The target is an N1R/p28-like protein from the Entomopoxvirinae, the poxviruses of insects, and the sequence used here may be a single domain of it. The binding site lies mostly on two helical stretches and their neighboring loops, where hydrophobic side chains sit among lysines and acidic residues. The binder is a nanobody of 116 residues.

Target sequence: MRIENINEDFTKSDLKYSIITFVSSDFIMCKDTFLMYIKKKYNSIKELKKQKKKSGEVAYINKNNKYIFYIIIADYIENNVNILNILKAICDLKKLIEYLKITDIMSSRLHINNVYKDTKIIYDYFKEIMPDNLNLYLLS

Starting nanobody: QVQLVESGGGLVQPRGSLRLSCAASGFTFSIYFMSWYRQAPGKEREMVSTILQSGTTINYSDSVKGRFTISRDNAKNTVYLHMNSLKPEDTAVYYCNAFYGRNEPWGQGTQVTVSS

Backbone model:
Amino acid sequence: MRIENINEDFTKSDLKYSIITFVSSDFIMCKDTFLMYIKKKYNSIKELKKQKKKSGEVAYINKNNKYIFYIIIADYIENNVNILNILKAICDLKKLIEYLKITDIMSSRLHINNVYKDTKIIYDYFKEIMPDNLNLYLLS
Amino acid sequence: QVQLVESGGGLVQPRGSLRLSCAASGFTFSIYFMSWYRQAPGKEREMVSTILQSGTTINYSDSVKGRFTISRDNAKNTVYLHMNSLKPEDTAVYYCNAFYGRNEPWGQGTQVTVSS
């Protein structure tokens, strides 16, 4: 996969590609500005909760052939993040990306950098297991 | 038939070393990430170390970091745990685990006992 940094604030982006987010299964997002922005723009919490996804899995919604992925890495927002659950959820995302034939995804650099104490391991996981033709665009 | 078989456990003195092996069969080993877990009596099973498919990306729990080394040999369908500077607190049943998609086979475990 290729990872590109885009010099553009996520609040000013047209968000033209499918989006990935990292969340807890309770969908409490109040401490992350990117998550709050995506919540306000797509407002799908009721639909996401109906999917009953747990830590290690991915919930998603389809908005006009654009997918918003919610990579579930903890049961509650206050929980310590288990690296194994991150890896399991990224594997689940890989299967969805391949099934849906997605080639371009985007997220926030600051959001991803706050997922786990060792930021490098998140990017290493993506590079290791995602398809070679997948592009990830990181907004400011 | 999907199978993970651990070996190499035993009784060892404090500050000693052991090498655990986990032989895999019945599935495409190279597409799975592999982990070692352990469970001490009366405690919950905990992750010890994880190694990704290529063997270059590795994570350790804080309790074993610097003392244990995980590795894999995709040609031999085997994952290893080299355990150095063993402590009584490392006494547990050690389990091999594999994960890809929704498939998560486990081994039966091998006992490691650290005593003087």

All structures here are predicted, and every effect on binding is computed from those models rather than measured. Residues are numbered sequentially along each chain, not by an antibody scheme.

In the starting model, the nanobody's F33 (CDR1) rests on the target's L84, L87 and C91, while its F99 and E104 (CDR3) meet the target's K88. CDR2 covers the other helical stretch, reaching the target's I121, Y125 and E128. Each step modifies the best design so far and is compared with it.

The first step is R102L, in CDR3, and here's the deal: the variant is predicted to bind worse. The arginine sits near the target's K53, so removing its positive charge might be expected to relieve repulsion. Yet the leucine variant has no reliable docked structure, leaving the loss unexplained. R102 stays.

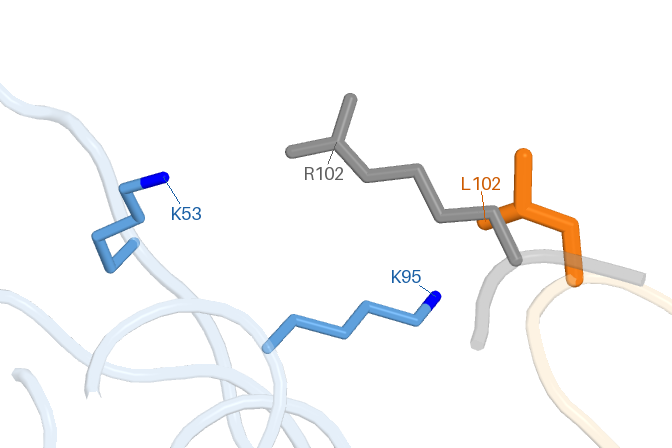
R102L beside the target's K53 and K95, with the old side chain gray, the new one orange and target residues blue. Dashes in these pictures mark polar contacts in a single prediction; the text follows the consensus of the predictions, so the two can differ.

Next, Q53K in CDR2 seems to diminish predicted affinity. The glutamine only grazes the target's E128 and I129. A lysine near a glutamate sounds favorable, but the model cannot place this variant with confidence, so there are no new contacts to interpret. The starting design remains the best so far.

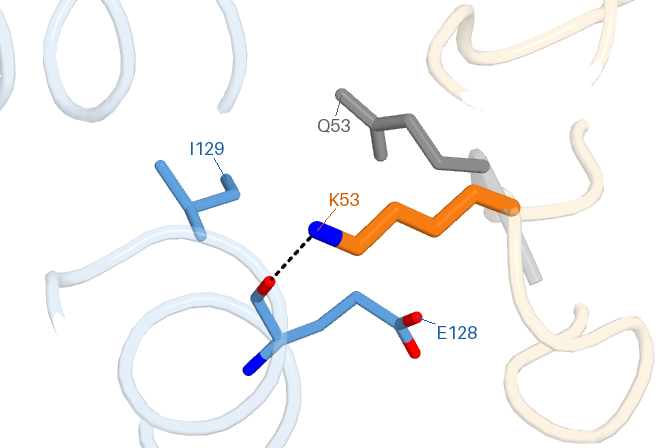
Q53K with the target's E128 and I129.

Predicted binding after the pair N59V and N97M is stronger. In CDR2, valine lies against the target's I83 as asparagine did, and a nonpolar side chain plausibly suits that neighbor better. In CDR3, neither residue at 97 holds a consistent contact, and elsewhere the nanobody's L52 loses touch with the target's E128. The gain cannot be assigned to either replacement alone, and both are carried forward.

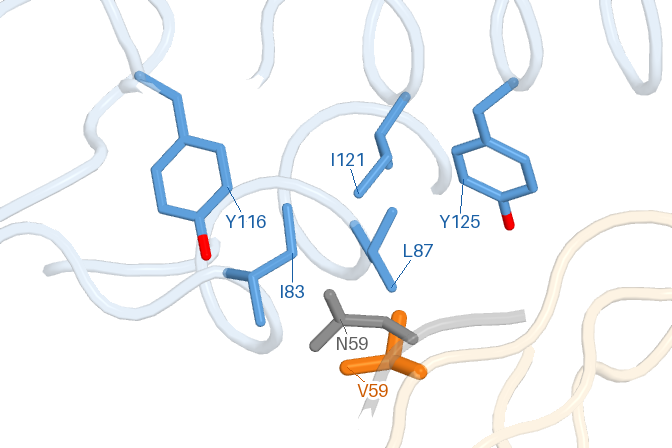
N59V with the target's I83, L87, Y116, I121 and Y125.

The variant combining F99W and Y100L, both in CDR3, behaves in the model as a severely compromised binder. Beforehand, F99 packs against the target's K88 and C91, and Y100 against its K94. Afterward, no dependable binding mode emerges. The larger tryptophan may not fit, but the leucine could also be responsible, and both are dropped.

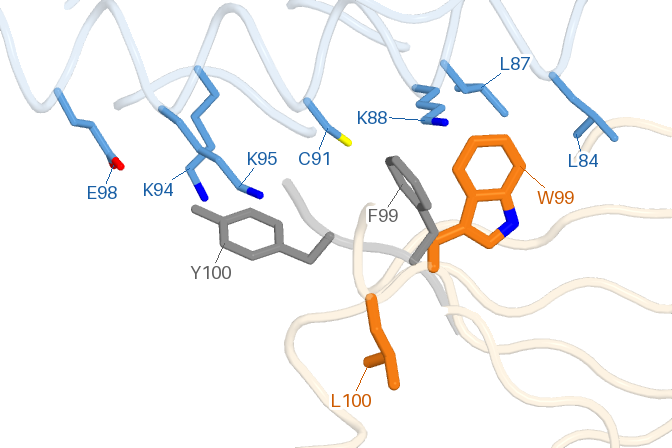
F99W and Y100L with the target's L84, L87, K88, C91, K94, K95 and E98.

The CDR2 double mutant S54R with T57P looks like a step backward in the prediction. Arginine keeps the backbone hydrogen bond and packing with the target's E128, but loses the serine's side-chain bond to it. Proline touches the target's I121, as threonine did. The missing bond or a stiffened loop could account for the decline, and neither replacement is kept.

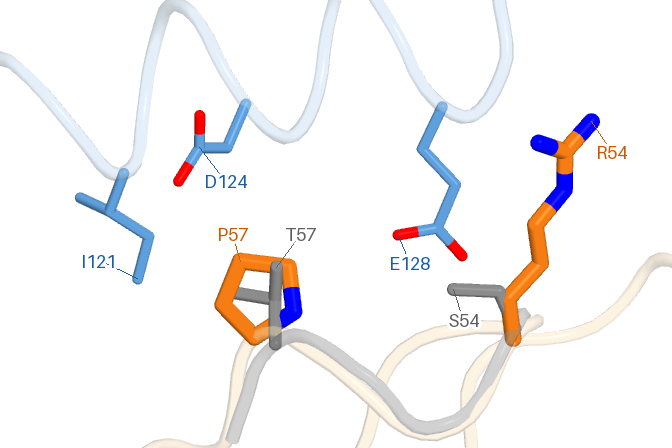
S54R and T57P with the target's I121, D124 and E128.

With Y100F, the nanobody is predicted to bind about the same. Phenylalanine preserves the tyrosine's contact with the target's K94 and also reaches K95. The two side chains differ only by a hydroxyl, which apparently contributes little here. The best design so far keeps its tyrosine.

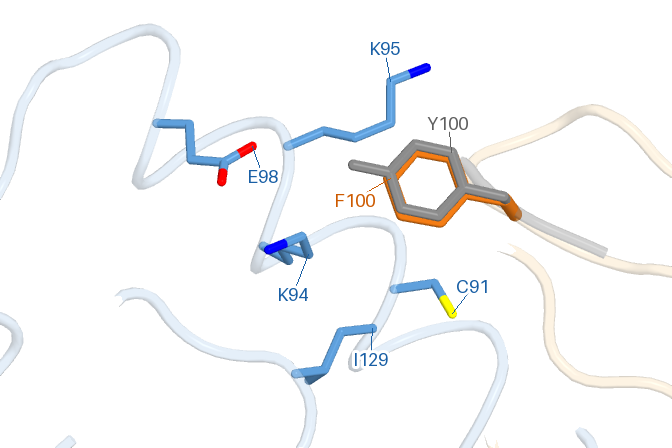
Y100F with the target's C91, K94, K95, E98 and I129.

F99L seems to lower the computed affinity. Leucine still meets the target's K88 but no longer reaches C91, and the nanobody shifts. Its F33 trades the target's K88 and C91 for Y125, its L52 leaves L87 and picks up E128, and its T57 gains a hydrogen bond to D124. The phenylalanine ring probably fills this spot better than leucine can, so it stays.

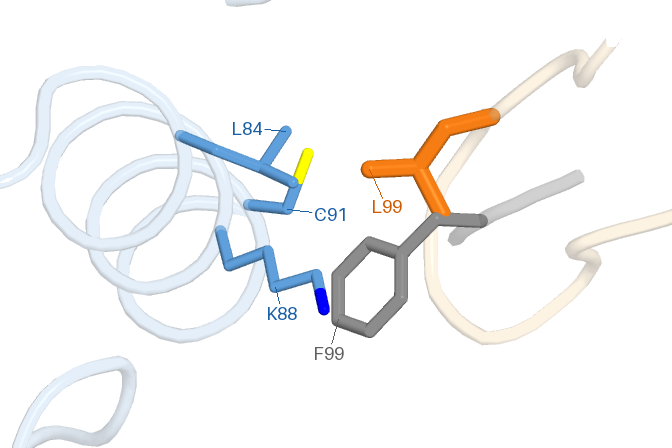
F99L with the target's L84, K88 and C91.

Modelled binding after L52P and S54A is much weaker. In CDR2, L52 lies on the target's L87 and Y125, and S54 hydrogen-bonds to its E128. The variant cannot be docked convincingly. Proline restricts the backbone and alanine lacks a hydroxyl, so either could do harm, and the pair is discarded.

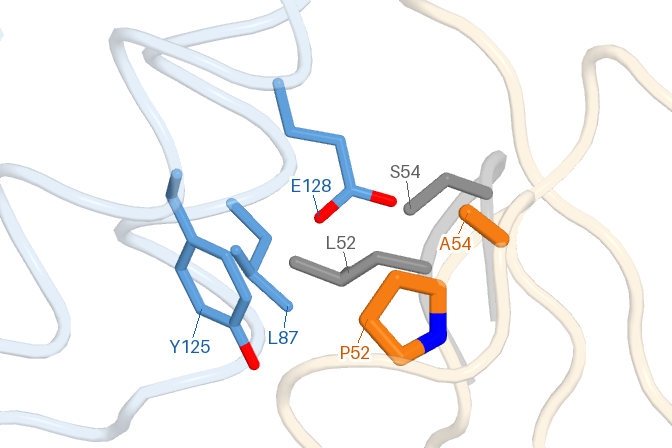
L52P and S54A with the target's L87, Y125 and E128.

Variant F33W comes out as a poorer binder in the model. Tryptophan retains the target's L87, K88 and C91, gives up L84, and adds packing and a hydrogen bond with Y125. The nanobody's T50 and V59 now reach L84, and its T57 bonds to E128. However, its Q53, F99 and Y100 lose contacts with the target's E128, C91 and K94, respectively. The bigger ring appears to unsettle the surrounding interface, and F33 stays.

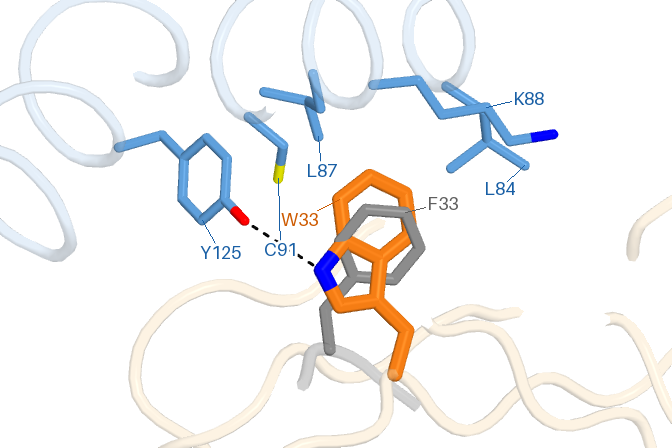
F33W with the target's L84, L87, K88, C91 and Y125.

Honestly, L52Y together with F99L looks like a large predicted setback. The original residues cover the target's L87 and Y125 from position 52, and its K88 and C91 from position 99. The variant finds no trustworthy placement and is set aside. Since F99L alone costs less, the bulky tyrosine probably adds to the damage, at least in this combination.

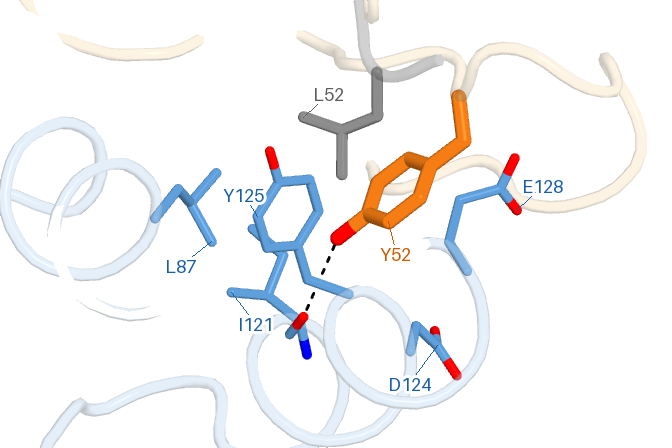
L52Y with the target's L87, I121, D124, Y125 and E128.

Here's the deal with F33L: it is expected to bind about as well as the best design so far. Leucine keeps the target's L87 and gains Y125, while letting go of L84, K88 and C91. In CDR2, T57 picks up the target's D124 and L52 trades L87 for E128, while Q53 loses a hydrogen bond to Y125. These changes seem to balance, suggesting that position 33 need not be aromatic. With no clear gain, F33 remains.

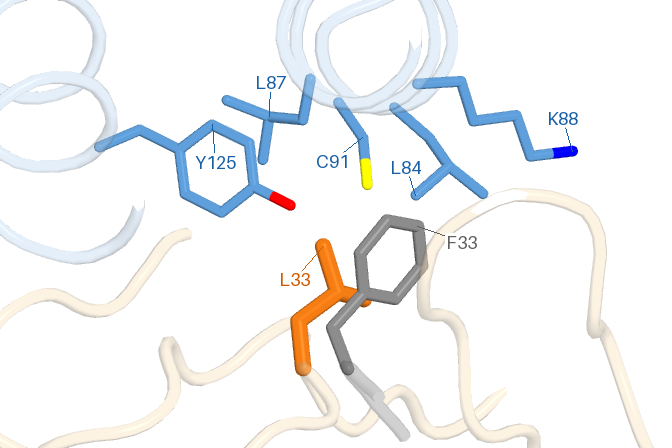
F33L with the target's L84, L87, K88, C91 and Y125.

E104Y, in CDR3, seems to reduce predicted affinity. The glutamate forms a salt bridge with the target's K88, whereas tyrosine hardly reaches that lysine. Other contacts reshuffle, with the nanobody's M97 gaining the target's L84 and its F33 losing K88. The lost charge pair is the simplest explanation, and E104 is retained.

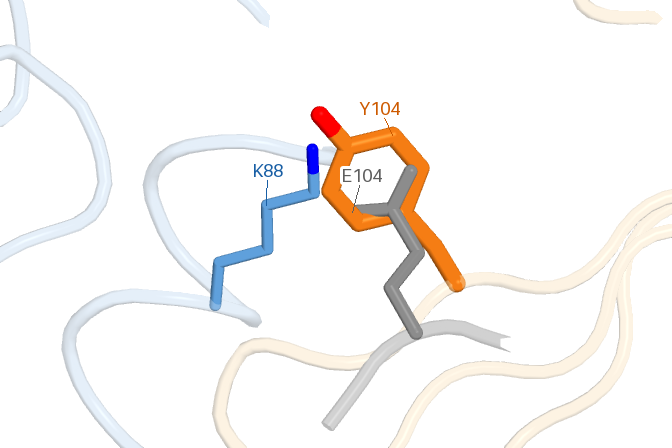
E104Y with the target's K88.

Computed binding after S35D is far weaker. This CDR1 serine only brushes the target's L84, and the aspartate variant yields no credible complex. A charge beside a leucine may be shielded from water without finding a partner, which is generally costly. The serine stays.

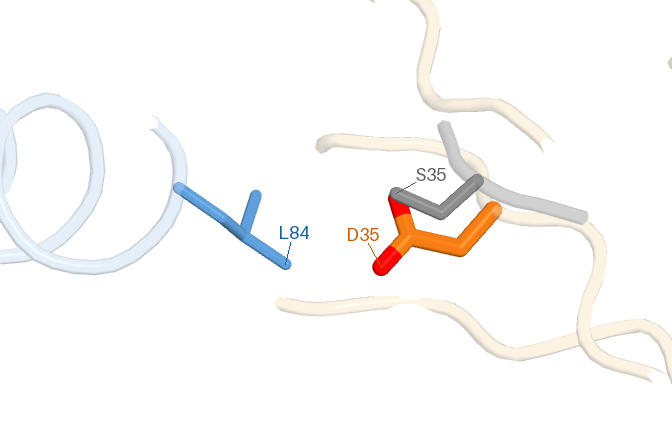
S35D with the target's L84.

Variant Q53K, now made on the design carrying V59 and M97, behaves in the model as an improved binder. Here the glutamine packs on and hydrogen-bonds to the target's Y125, and its backbone bonds to E128. Lysine gives up Y125 but keeps that backbone bond, packs along E128 and adds a bond to the backbone of E128. The nanobody's L52 and T57 gain the target's D124 and its F33 gains Y125, although F33 loses K88 and C91 and L52 loses L87.

A closer fit of CDR2 may explain the gain. The same replacement fared worse in the starting design, so its value appears to depend on the rest of the nanobody. K53 is carried forward.

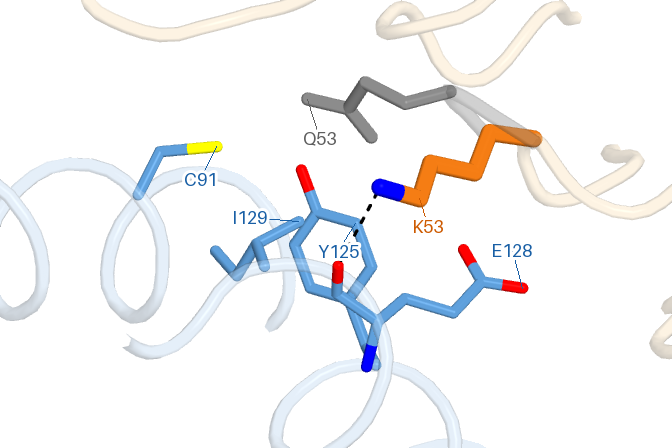
Q53K with the target's C91, Y125, E128 and I129.

The S35R mutant looks like a big step backward in the prediction. A long, positive side chain replaces the serine at the edge of the target's L84, and the model settles on no reliable arrangement. Both charges have now fared badly here, which suggests a site that prefers something small and neutral. S35 is kept.

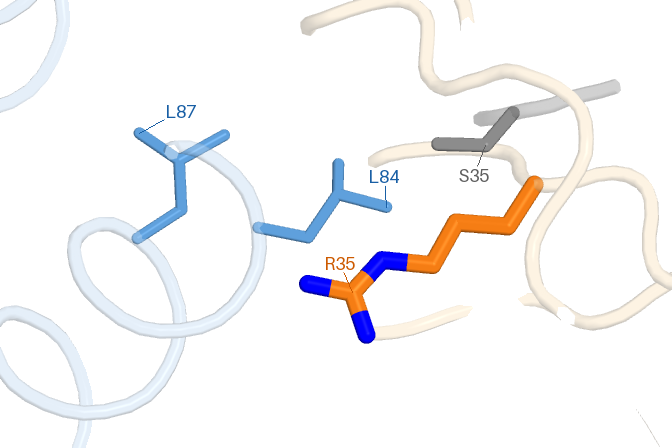
S35R with the target's L84 and L87.

With K53R, the nanobody is predicted to bind much worse. Arginine makes the same hydrogen bonds and packing with the target's E128 as lysine does, so the contacts do not explain the drop. Preserving a charge does not guarantee an equivalent design, and the lysine stays.

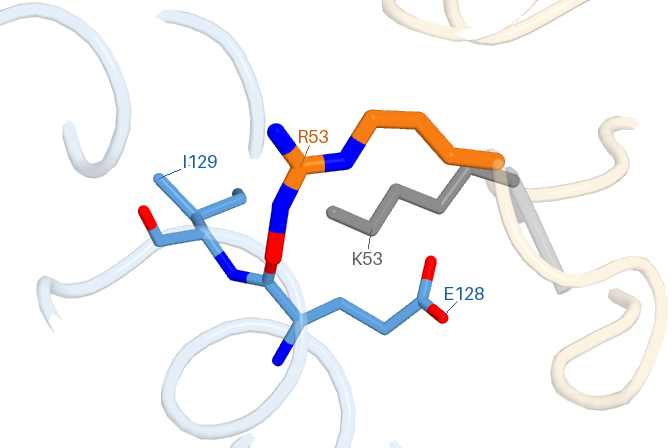
K53R with the target's E128 and I129.

Y100D seems to enhance predicted affinity greatly. The tyrosine leans on the target's K94, whereas aspartate has no lasting contact at all. The new packing comes from the nanobody's Y32, in CDR1, which settles against the target's C91, Y125 and I129. The nanobody's R102 also no longer sits near the like-charged K95 of the target, while its K53 loses packing with E128.

Removing the ring may let the loops reseat, which would fit the lack of change with phenylalanine. A negative charge may also suit the nearby target lysines, though no salt bridge appears. D100 is carried forward.

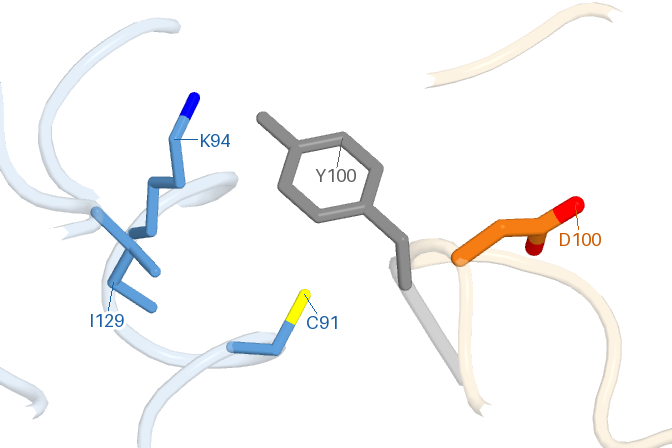
Y100D with the target's C91, K94 and I129.

Predicted binding after F33K is much weaker. The phenylalanine lies on the target's L84, L87 and Y125, and the lysine variant has no convincing bound position. Given that leucine was tolerated earlier, the likely problem is placing a charge on this hydrophobic patch. F33 stays.

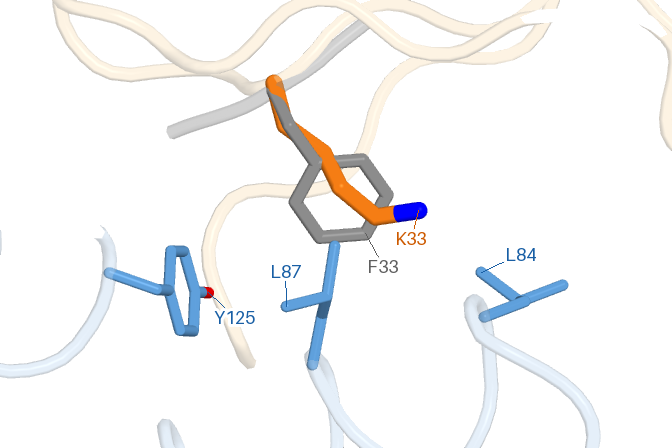
F33K, laid onto the earlier design's pose, with the target's L84, L87 and Y125.

The best design overall carries Q53K, N59V, N97M and Y100D. It is predicted to bind far better than the starting nanobody, and its interface is modelled with confidence.

Final nanobody: QVQLVESGGGLVQPRGSLRLSCAASGFTFSIYFMSWYRQAPGKEREMVSTILKSGTTIVYSDSVKGRFTISRDNAKNTVYLHMNSLKPEDTAVYYCMAFDGRNEPWGQGTQVTVSS

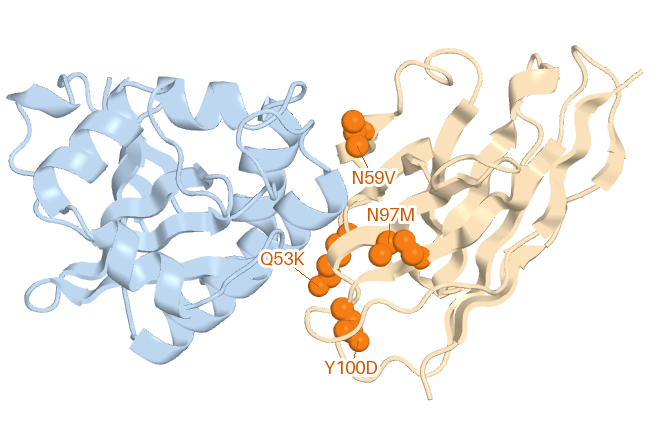
The whole final complex, with the target pale blue, the nanobody pale orange and the side chains that differ from the start as orange spheres.

For this target, the predictions favor a hydrophobic center bordered by well-placed polar groups. Nanobody position 33 needs a moderately sized nonpolar side chain, such as phenylalanine or leucine, over the target's L87 and Y125. Position 99 does best with phenylalanine against the target's K88 and C91. The nanobody's Y32 and L52 extend this packing, and in the final model its V59 and M97 cover the target's I121 and L84, respectively.

Around that center, the models favor glutamate at nanobody position 104 to pair with the target's K88. In CDR2, they favor the backbone of K53 and the hydroxyl of S54 bonding to the target's E128, with T57 bonding to its D124. Lysine at 53 helps only in the design that already has V59 and M97. At 100, aspartate is preferred to an aromatic ring, apparently through indirect effects.

The predictions argue against a charge at nanobody position 35, lysine or tryptophan at 33, arginine at 53, leucine at 99 or 102, and tyrosine at 104. Prolines in CDR2 and larger rings at 52 or 99 also call for caution, though they were tried only alongside other replacements.